Researcher: A methionine sits on a helix of the target, a DUF3077 domain-containing protein from Pseudomonas, at the site we want a nanobody to bind.

Target: MIDMAGIAELSSTLDGCSELISSSDRLNDKLRVNLQNHALVYAAFLTDLQNQKITADAPTLETMVGACKEFCDLIKTFL

Starting nanobody: QVQLQESGGGLVQAGGSLRLSCAASGNTSSLNLMGWYRQAPGKEREFVAAIIRGGGTAYADSVKGRFTISRDNAKNTVYLQMNSLKPEDTAVYYCASENTNYWGQGTQVTVSS

In silico complex, binder last:
Amino acid sequence: MIDMAGIAELSSTLDGCSELISSSDRLNDKLRVNLQNHALVYAAFLTDLQNQKITADAPTLETMVGACKEFCDLIKTFL
Amino acid sequence: QVQLQESGGGLVQAGGSLRLSCAASGNTSSLNLMGWYRQAPGKEREFVAAIIRGGGTAYADSVKGRFTISRDNAKNTVYLQMNSLKPEDTAVYYCASENTNYWGQGTQVTVSS
């Protein structure tokens, strides 16, 4: 079960990850752009979810949120 | 490493239909989640639709009932059937997967009034 408070917290975490991607000196330009584009995809999804603009099966929603969390964990671990 | 290839965009009159395809290749054996996003000039990217391997779906409410996402798991290909197209649907459509290393380059859809 996914609650909106948890989604808002994840959105804030993703914003922080986007800042890490933008500022890291560990990334070449191609990888930075690729990671920025992935962050934008997740940001678009979370924004629409918070605004209640998505209709989804529960397993699909859980998978999308899980993918976003995994992305953020990766960024924080390696950058 | 997974590569994504979008196709099927073009120019269409309002009320018309298009079908987008996203073929995944490379190390695809564990891909579960694939989806479509779009971005119009000067606008933020927005979610369109997603599908998981088991067939469950998610849709932005702005496209629900007009667009249908489907997948062919044997071909690692996801389709977006877009019906009743509106000028507001004009955008570059991007295919994306859960793989953080890759996403599609996009395909232009232009809906004239």
């Amino acid at each position: 079960m996914i609650d909106m408070a948890g989604i808002a917290e994840l959105s804030s975490t993703l914003d922080g990850c986007s800042e890490l991607i933008s500022s890291s000196d560990r990334l070449n330009d191609k990888l930075r752009v690729n990671l920025q584009n992935h962050a934008l995809v997740y940001a678009a999804f979370l924004t629409d979810l918070q605004n209640q603009k998505i209709t989804a099966d529960a397993p699909t929603l859980e998978t999308m949120v899980g993918a976003c969390k995994e992305f953020c964990d990766l960024i924080k671990t390696f950058l | 490493q997974v590569q994504l290839q979008e196709s099927g965009g073009g120019l269409v009159q309002a009320g018309g239909s298009l079908r987008l395809s996203c073929a995944a290749s490379g190390n695809t054996s564990s891909l579960n989640l694939m989806g479509w996003y779009r971005q119009a000039p000067g606008k933020e990217r927005e979610f369109v639709a997603a599908i998981i391997r088991g067939g469950g779906t998610a849709y932005a409410d702005s496209v629900k009932g007009r667009f249908t996402i489907s997948r062919d798991n044997a071909k690692n290909t996801v389709y977006l059937q877009m019906n009743s197209l509106k000028p507001e649907d004009t955008a570059v459509y991007y295919c994306a997967s859960e793989n953080t290393n890759y996403w599609g380059q996009g395909t232009q859809v232009t809906v004239s009034s």

How do they meet?

Modeller: Numbering runs sequentially along each chain, without an antibody scheme. That methionine, M64, touches binder L33, F47 and A50. CDR2 runs alongside target residues 55 to 57, while CDR3 reaches target N34 and H38. All structures and outcomes here are predictions, with no measured affinities behind them.

Researcher: What does A to E at position 58 in CDR2 do?

Modeller: Predicted affinity decreases sharply. Binder A58 rests against target A56, whereas the mutant has no reliable pose. A long, charged side chain probably fits poorly between the closely paired chains.

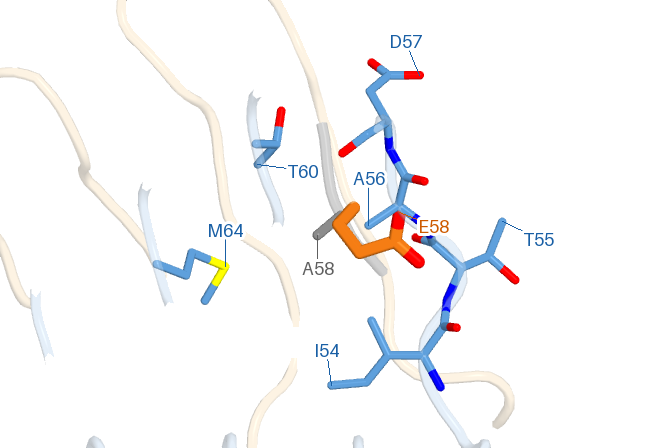
A to E at 58, overlaid on the earlier pose near target A56, with the old side chain gray, the new orange and target residues blue. Dashes in these pictures mark polar contacts in a single prediction; the description keeps to bonds found in a majority of the models.

Researcher: And I to D at position 52, also in CDR2?

Modeller: It is expected to hurt badly. Isoleucine covers target P59, T60 and T63; with aspartate, the binder cannot be placed confidently. Burying a charge there is likely costly.

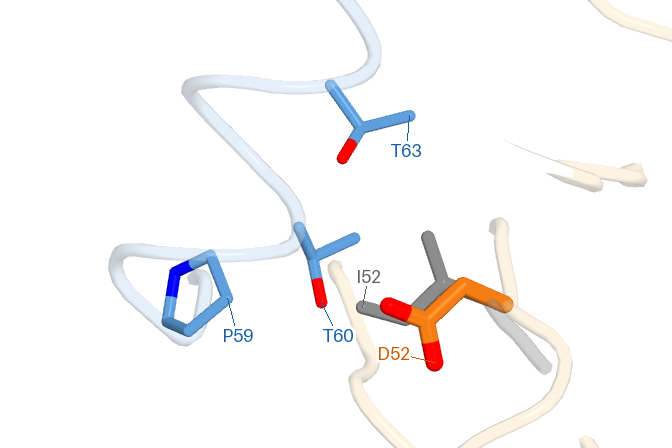
I to D at 52, overlaid on the earlier pose beside target P59, T60 and T63.

Researcher: In CDR1, what about N to G at position 32 with L to T at position 33?

Modeller: Predicted affinity decreases. Binder N32 only grazes target T63, but L33 lies against T63 and M64. The mutant's pose is uncertain, and either a looser loop or lost hydrophobic contact could be responsible.

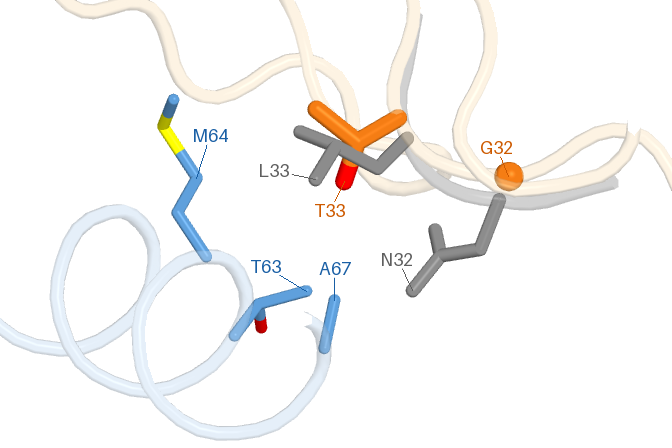
N to G at 32 and L to T at 33, near target T63 and M64.

Researcher: N to K at position 32 with I to V at position 52?

Modeller: Predicted affinity is essentially unchanged. Lysine forms a salt bridge with target E70, while the shorter valine keeps target T60 and T63 but loses P59. Gains and losses may cancel, and the starting design remains the running best.

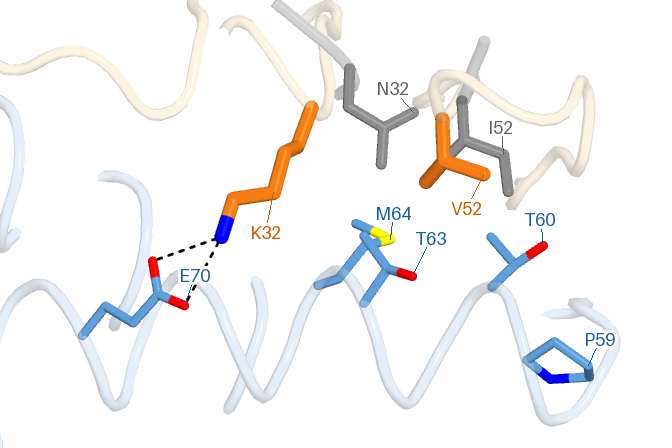
N to K at 32 and I to V at 52, with target P59, T60, T63 and E70.

Researcher: How does A to Y at position 50 in CDR2 fare?

Modeller: A large decrease in affinity is predicted. Alanine sits directly against target M64, and tyrosine yields no dependable pose, suggesting too little room for a ring.

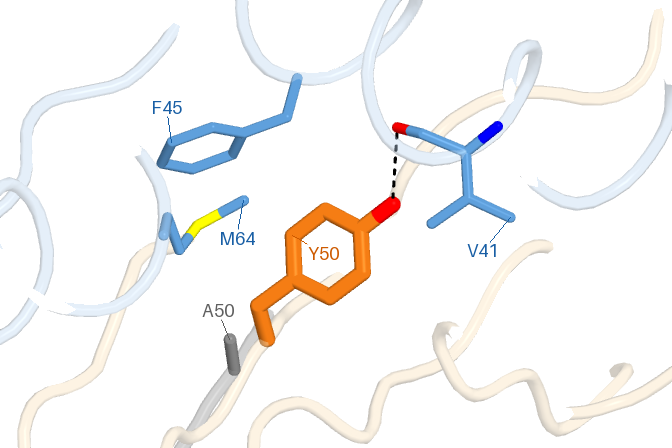
A to Y at 50, near target V41, F45 and M64.

Researcher: G to K at position 56 in CDR2?

Modeller: This is expected to hurt greatly. The glycine backbone hydrogen-bonds to target T60, and with lysine no convincing complex emerges. The loop may need glycine's compactness or its unusual backbone angles.

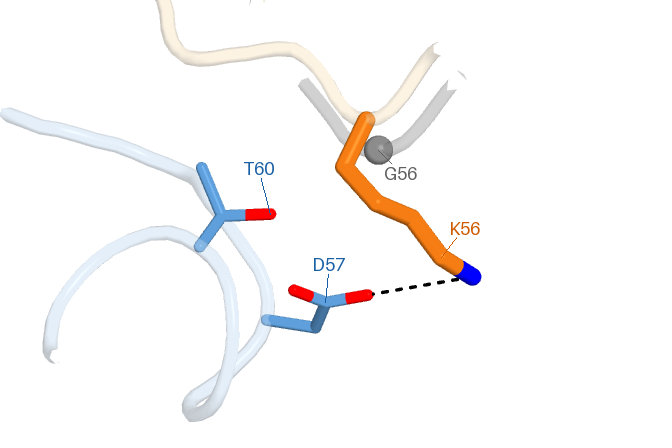
G to K at 56, beside target D57 and T60.

Researcher: Suppose we combine A to V at position 50 with Y to P at position 59.

Modeller: Predicted affinity decreases steeply, and the pose is unresolved. Binder Y59 pairs its backbone with target T55, and proline lacks the amide hydrogen such pairing often uses. Valine might also crowd target M64.

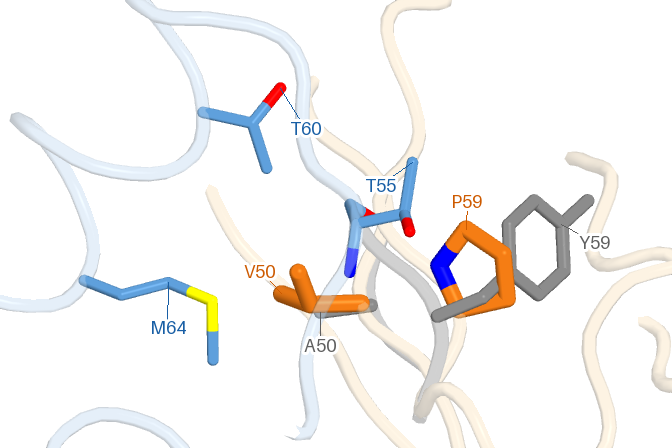
A to V at 50 and Y to P at 59, overlaid on the earlier pose near target T55 and M64.

Researcher: G to A at position 56 with Y to F at position 59?

Modeller: The pair is expected to hurt severely. Without a trustworthy pose, the original backbone bonds to target T60 and T55 are in doubt. Phenylalanine removes only a hydroxyl, so I suspect the loss of glycine, though this design cannot separate them.

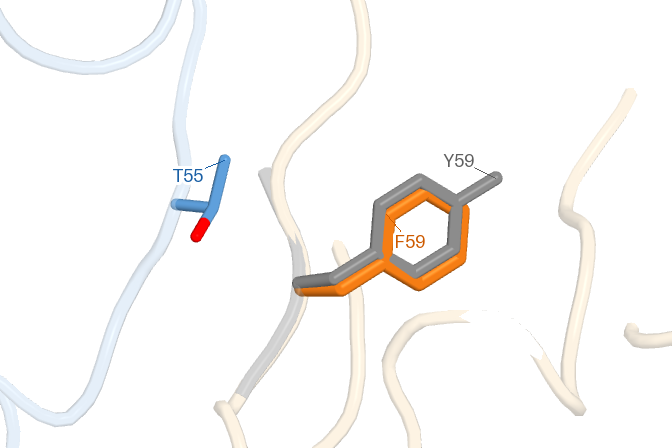
Y to F at 59, overlaid on the earlier pose beside target T55.

Researcher: Y to Q at position 59, plus Y to S at position 102 in CDR3?

Modeller: Predicted affinity increases, and both mutations enter the running best. Glutamine preserves the backbone pairing with target T55. Binder Y102 only brushes target N34, whereas S102 makes a backbone hydrogen bond to target H38, perhaps because a smaller residue lets the loop settle closer.

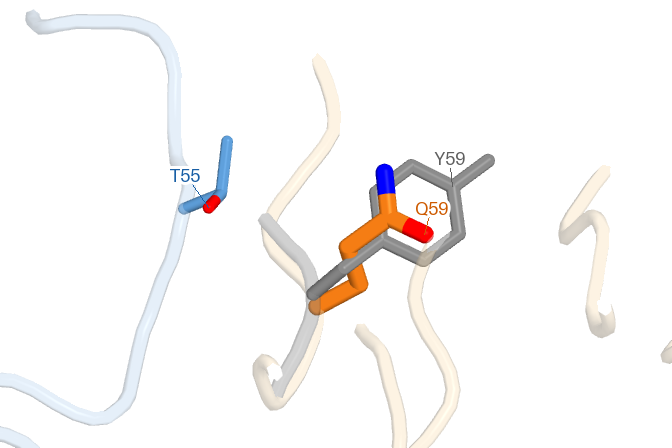
Y to Q at 59, beside target T55.

Researcher: From there, T to I at position 57 in CDR2 and T to P at position 100 in CDR3?

Modeller: Together they are expected to help, and both carry forward. Isoleucine retains the backbone bonds to target D57 and T60. Proline keeps threonine's contacts with target H38 and F71 and adds L74, plausibly suiting that hydrophobic patch while stiffening the loop. Binder N101 also gains a hydrogen bond to target N34.

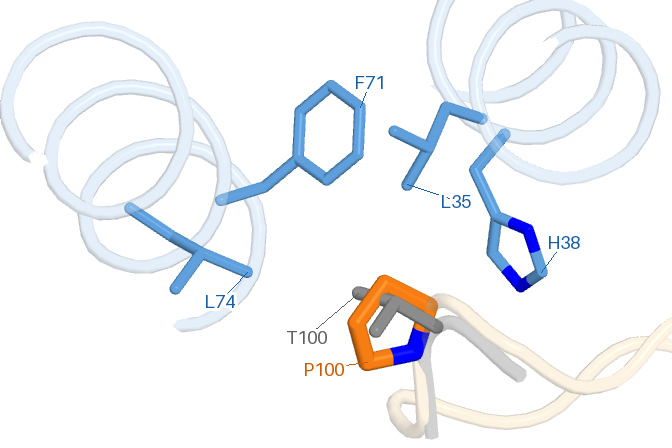
T to P at 100, among target L35, H38, F71 and L74.

Researcher: L to F at position 33 with N to H at position 101 in CDR3?

Modeller: Affinity is predicted to decrease. Phenylalanine keeps target M64 but trades T63 for Y42 and A67. Histidine gives up asparagine's packing against target L31 and its bond to N34. CDR2 loses backbone bonds too, so the rings may displace the binder.

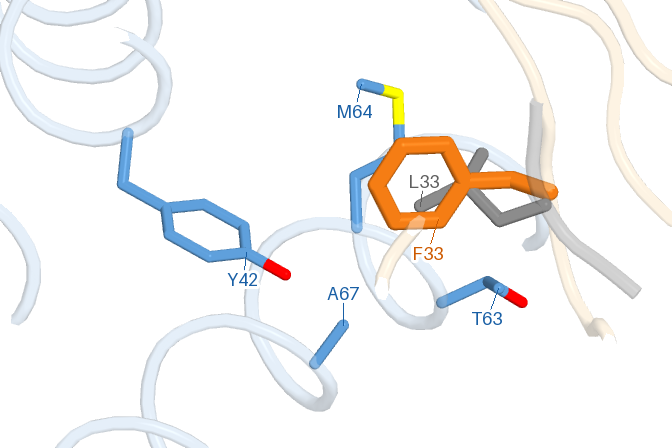
L to F at 33, with target Y42, T63, M64 and A67.

Researcher: And N to T at position 101 alone?

Modeller: Predicted affinity increases, making this the running best. Threonine still touches target L31 and now bonds to N34 through its backbone. Binder P100 exchanges target L74 for L35, and binder W103 gains N34. The compact side chain may seat CDR3 better against this helix.

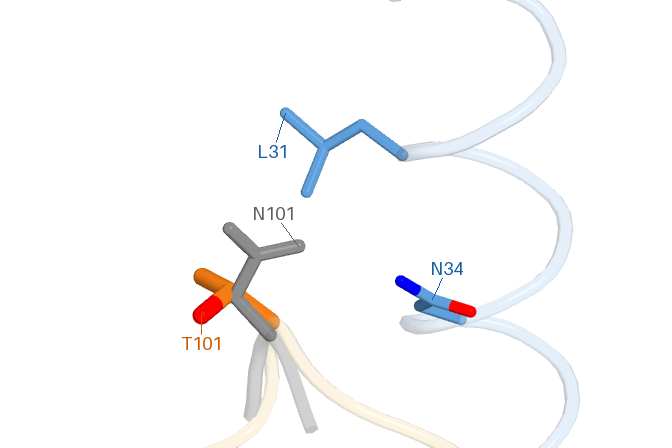
N to T at 101, beside target L31 and N34.

Researcher: I to L at position 52 with I to K at position 57?

Modeller: That combination is expected to hurt. Leucine holds target T60 and T63 but misses P59, and lysine loses the backbone-to-backbone pairing with target D57. Both replace isoleucine, whose branching near the backbone may help keep CDR2 extended.

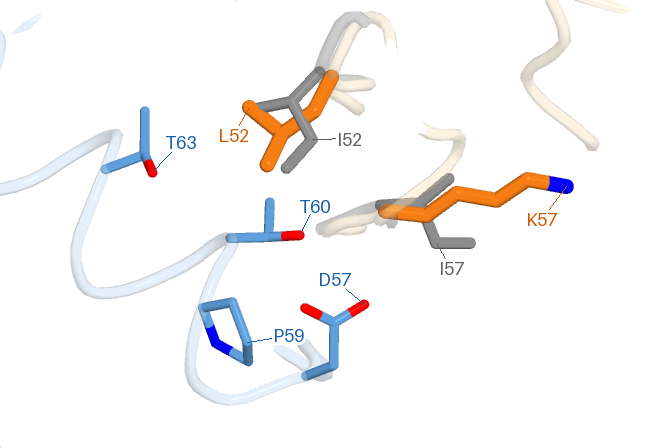
I to L at 52 and I to K at 57, near target D57, P59, T60 and T63.

Researcher: G to F at position 56, with N to D at position 99 in CDR3?

Modeller: Predicted affinity decreases greatly. The binder adopts a different pose, with phenylalanine against target A44, F45 and I54 in place of glycine's bond to T60. Aspartate has no lasting contact, whereas asparagine's backbone bonds to target H38. The new packing seems a poor substitute for the original arrangement.

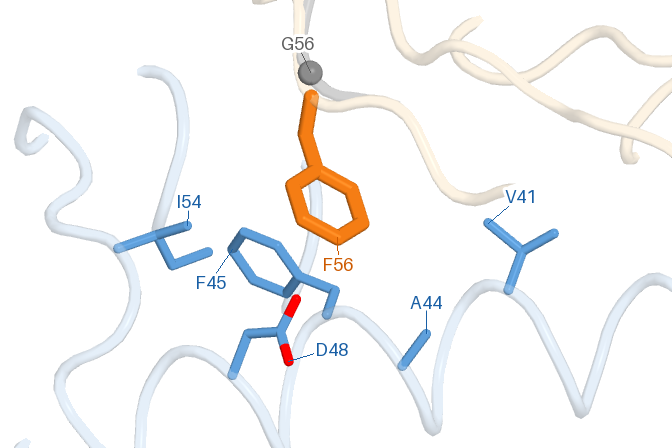
G to F at 56 near target A44, F45 and I54, with the old binder overlaid on the new pose.

Researcher: A to T at position 50, with S to Y at position 97 in CDR3?

Modeller: These are expected to hurt considerably. Position 50 still touches target M64, and position 97 keeps its backbone bond to target H38, but binder F47 loses M64. Crowding is possible, though the contacts hardly explain so large an effect.

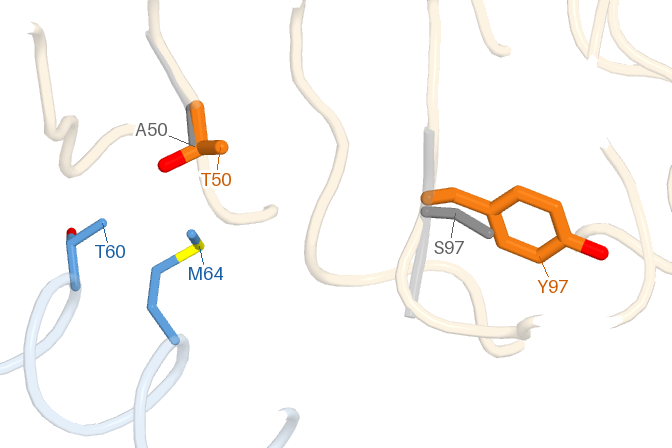
A to T at 50 and S to Y at 97, with target T60 and M64.

Researcher: I to W at position 52 and I to Y at position 57?

Modeller: Predicted affinity decreases markedly. The isoleucines sit along target D57, P59, T60 and T63, while the mutant finds no credible pose. The aromatics may be too bulky for this close approach.

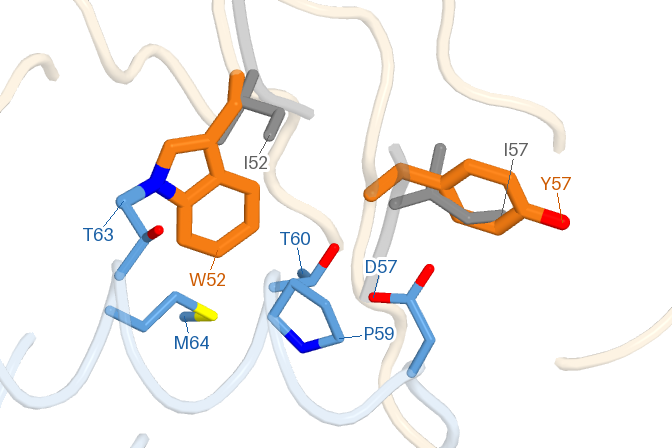
I to W at 52 and I to Y at 57, near target D57, P59, T60 and T63.

Researcher: N to H at position 32 with L to W at position 33?

Modeller: No real change in affinity is predicted, so neither is kept. Histidine, like asparagine, only skims target T63. Tryptophan leaves T63, keeps M64, reaches target V41 and hydrogen-bonds to Y42. Lost CDR2 backbone bonds may offset those gains.

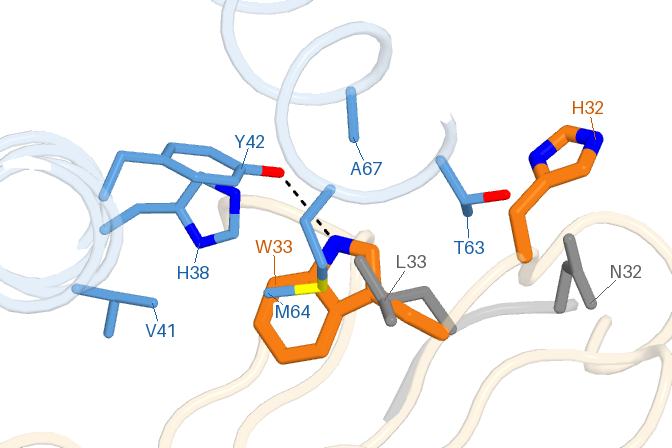
N to H at 32 and L to W at 33, with target V41, Y42, T63 and M64.

Researcher: What of E to W at position 98 in CDR3?

Modeller: It is expected to hurt substantially. Glutamate scarcely meets target Y42 and A67, while tryptophan presses against V41, Y42 and M64. However, binder R45, N99 and P100 lose target L40, H38 and L35, respectively. The ring probably pushes its neighbours out of place.

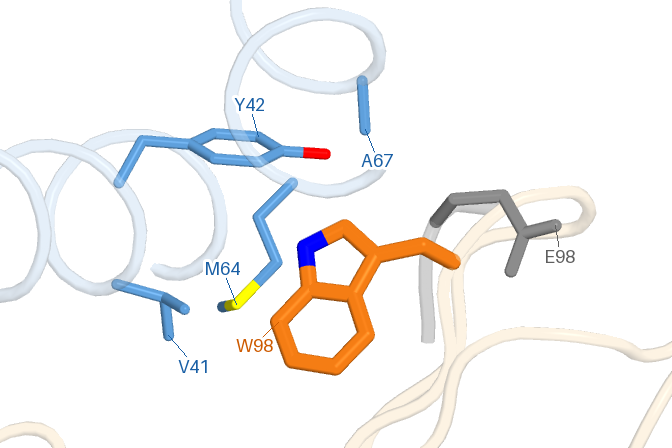
E to W at 98, among target V41, Y42, M64 and A67.

Researcher: And Q to Y at position 59?

Modeller: Predicted affinity decreases. Both residues pair with target T55, but with tyrosine, binder I57 loses its backbone pairing with target D57 and binder L33 loses target T63. This reversal isolates a preference for glutamine in the present background, possibly through how CDR2 sits.

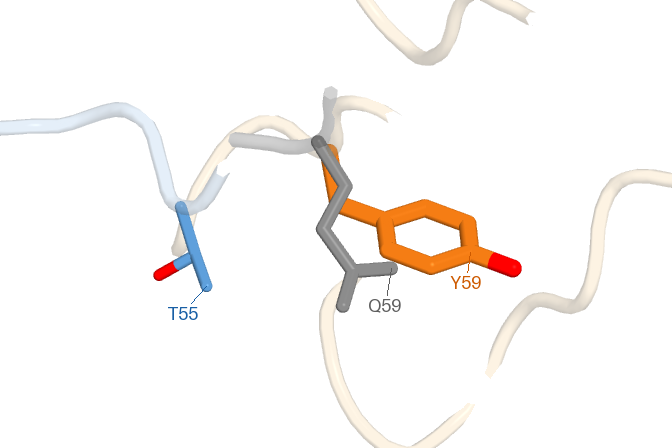
Q to Y at 59, beside target T55.

Researcher: Which design comes out best overall?

Modeller: The one carrying I57, Q59, P100, T101 and S102. Its predicted affinity is far above the start's, and its modelled interface is confident.

Its sequence: QVQLQESGGGLVQAGGSLRLSCAASGNTSSLNLMGWYRQAPGKEREFVAAIIRGGGIAQADSVKGRFTISRDNAKNTVYLQMNSLKPEDTAVYYCASENPTSWGQGTQVTVSS

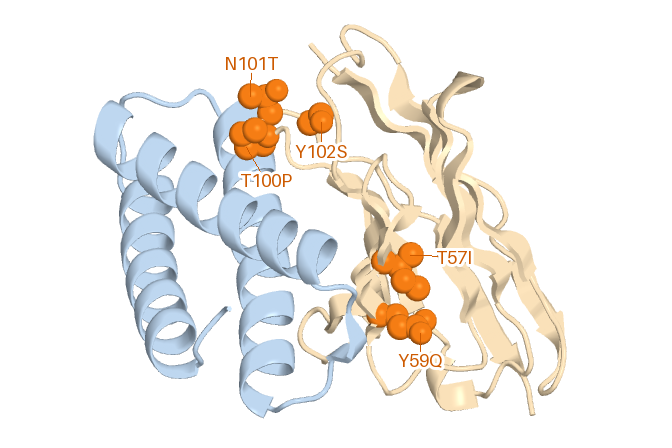
The whole final complex, with the target pale blue, the binder pale orange and side chains differing from the start as orange spheres.

Researcher: So what does this target want from a binder?

Modeller: The predictions favor close backbone pairing of binder positions 57, 59 and 61 with the target stretch from K53 to D57. They favor glycine at 56, alanine at 58 and glutamine over tyrosine at 59. Isoleucine at 57 fits, although its own contribution is not isolated.

Target M64 suits a hydrophobic surround of binder L33, F47 and a small A50, with I52 covering target P59, T60 and T63. Framework Y37, R45 and W103 lie against the helix bearing target N37 and V41. In CDR3, the predictions favor backbone bonds to target N34 and H38, with compact P100 and T101 against target L35, F71 and L31.

They argue against acidic residues at binder positions 52 and 58, enlarging 50 or 56, proline at 59, and bulky rings that gain local contacts while disturbing the backbone bonds on either side.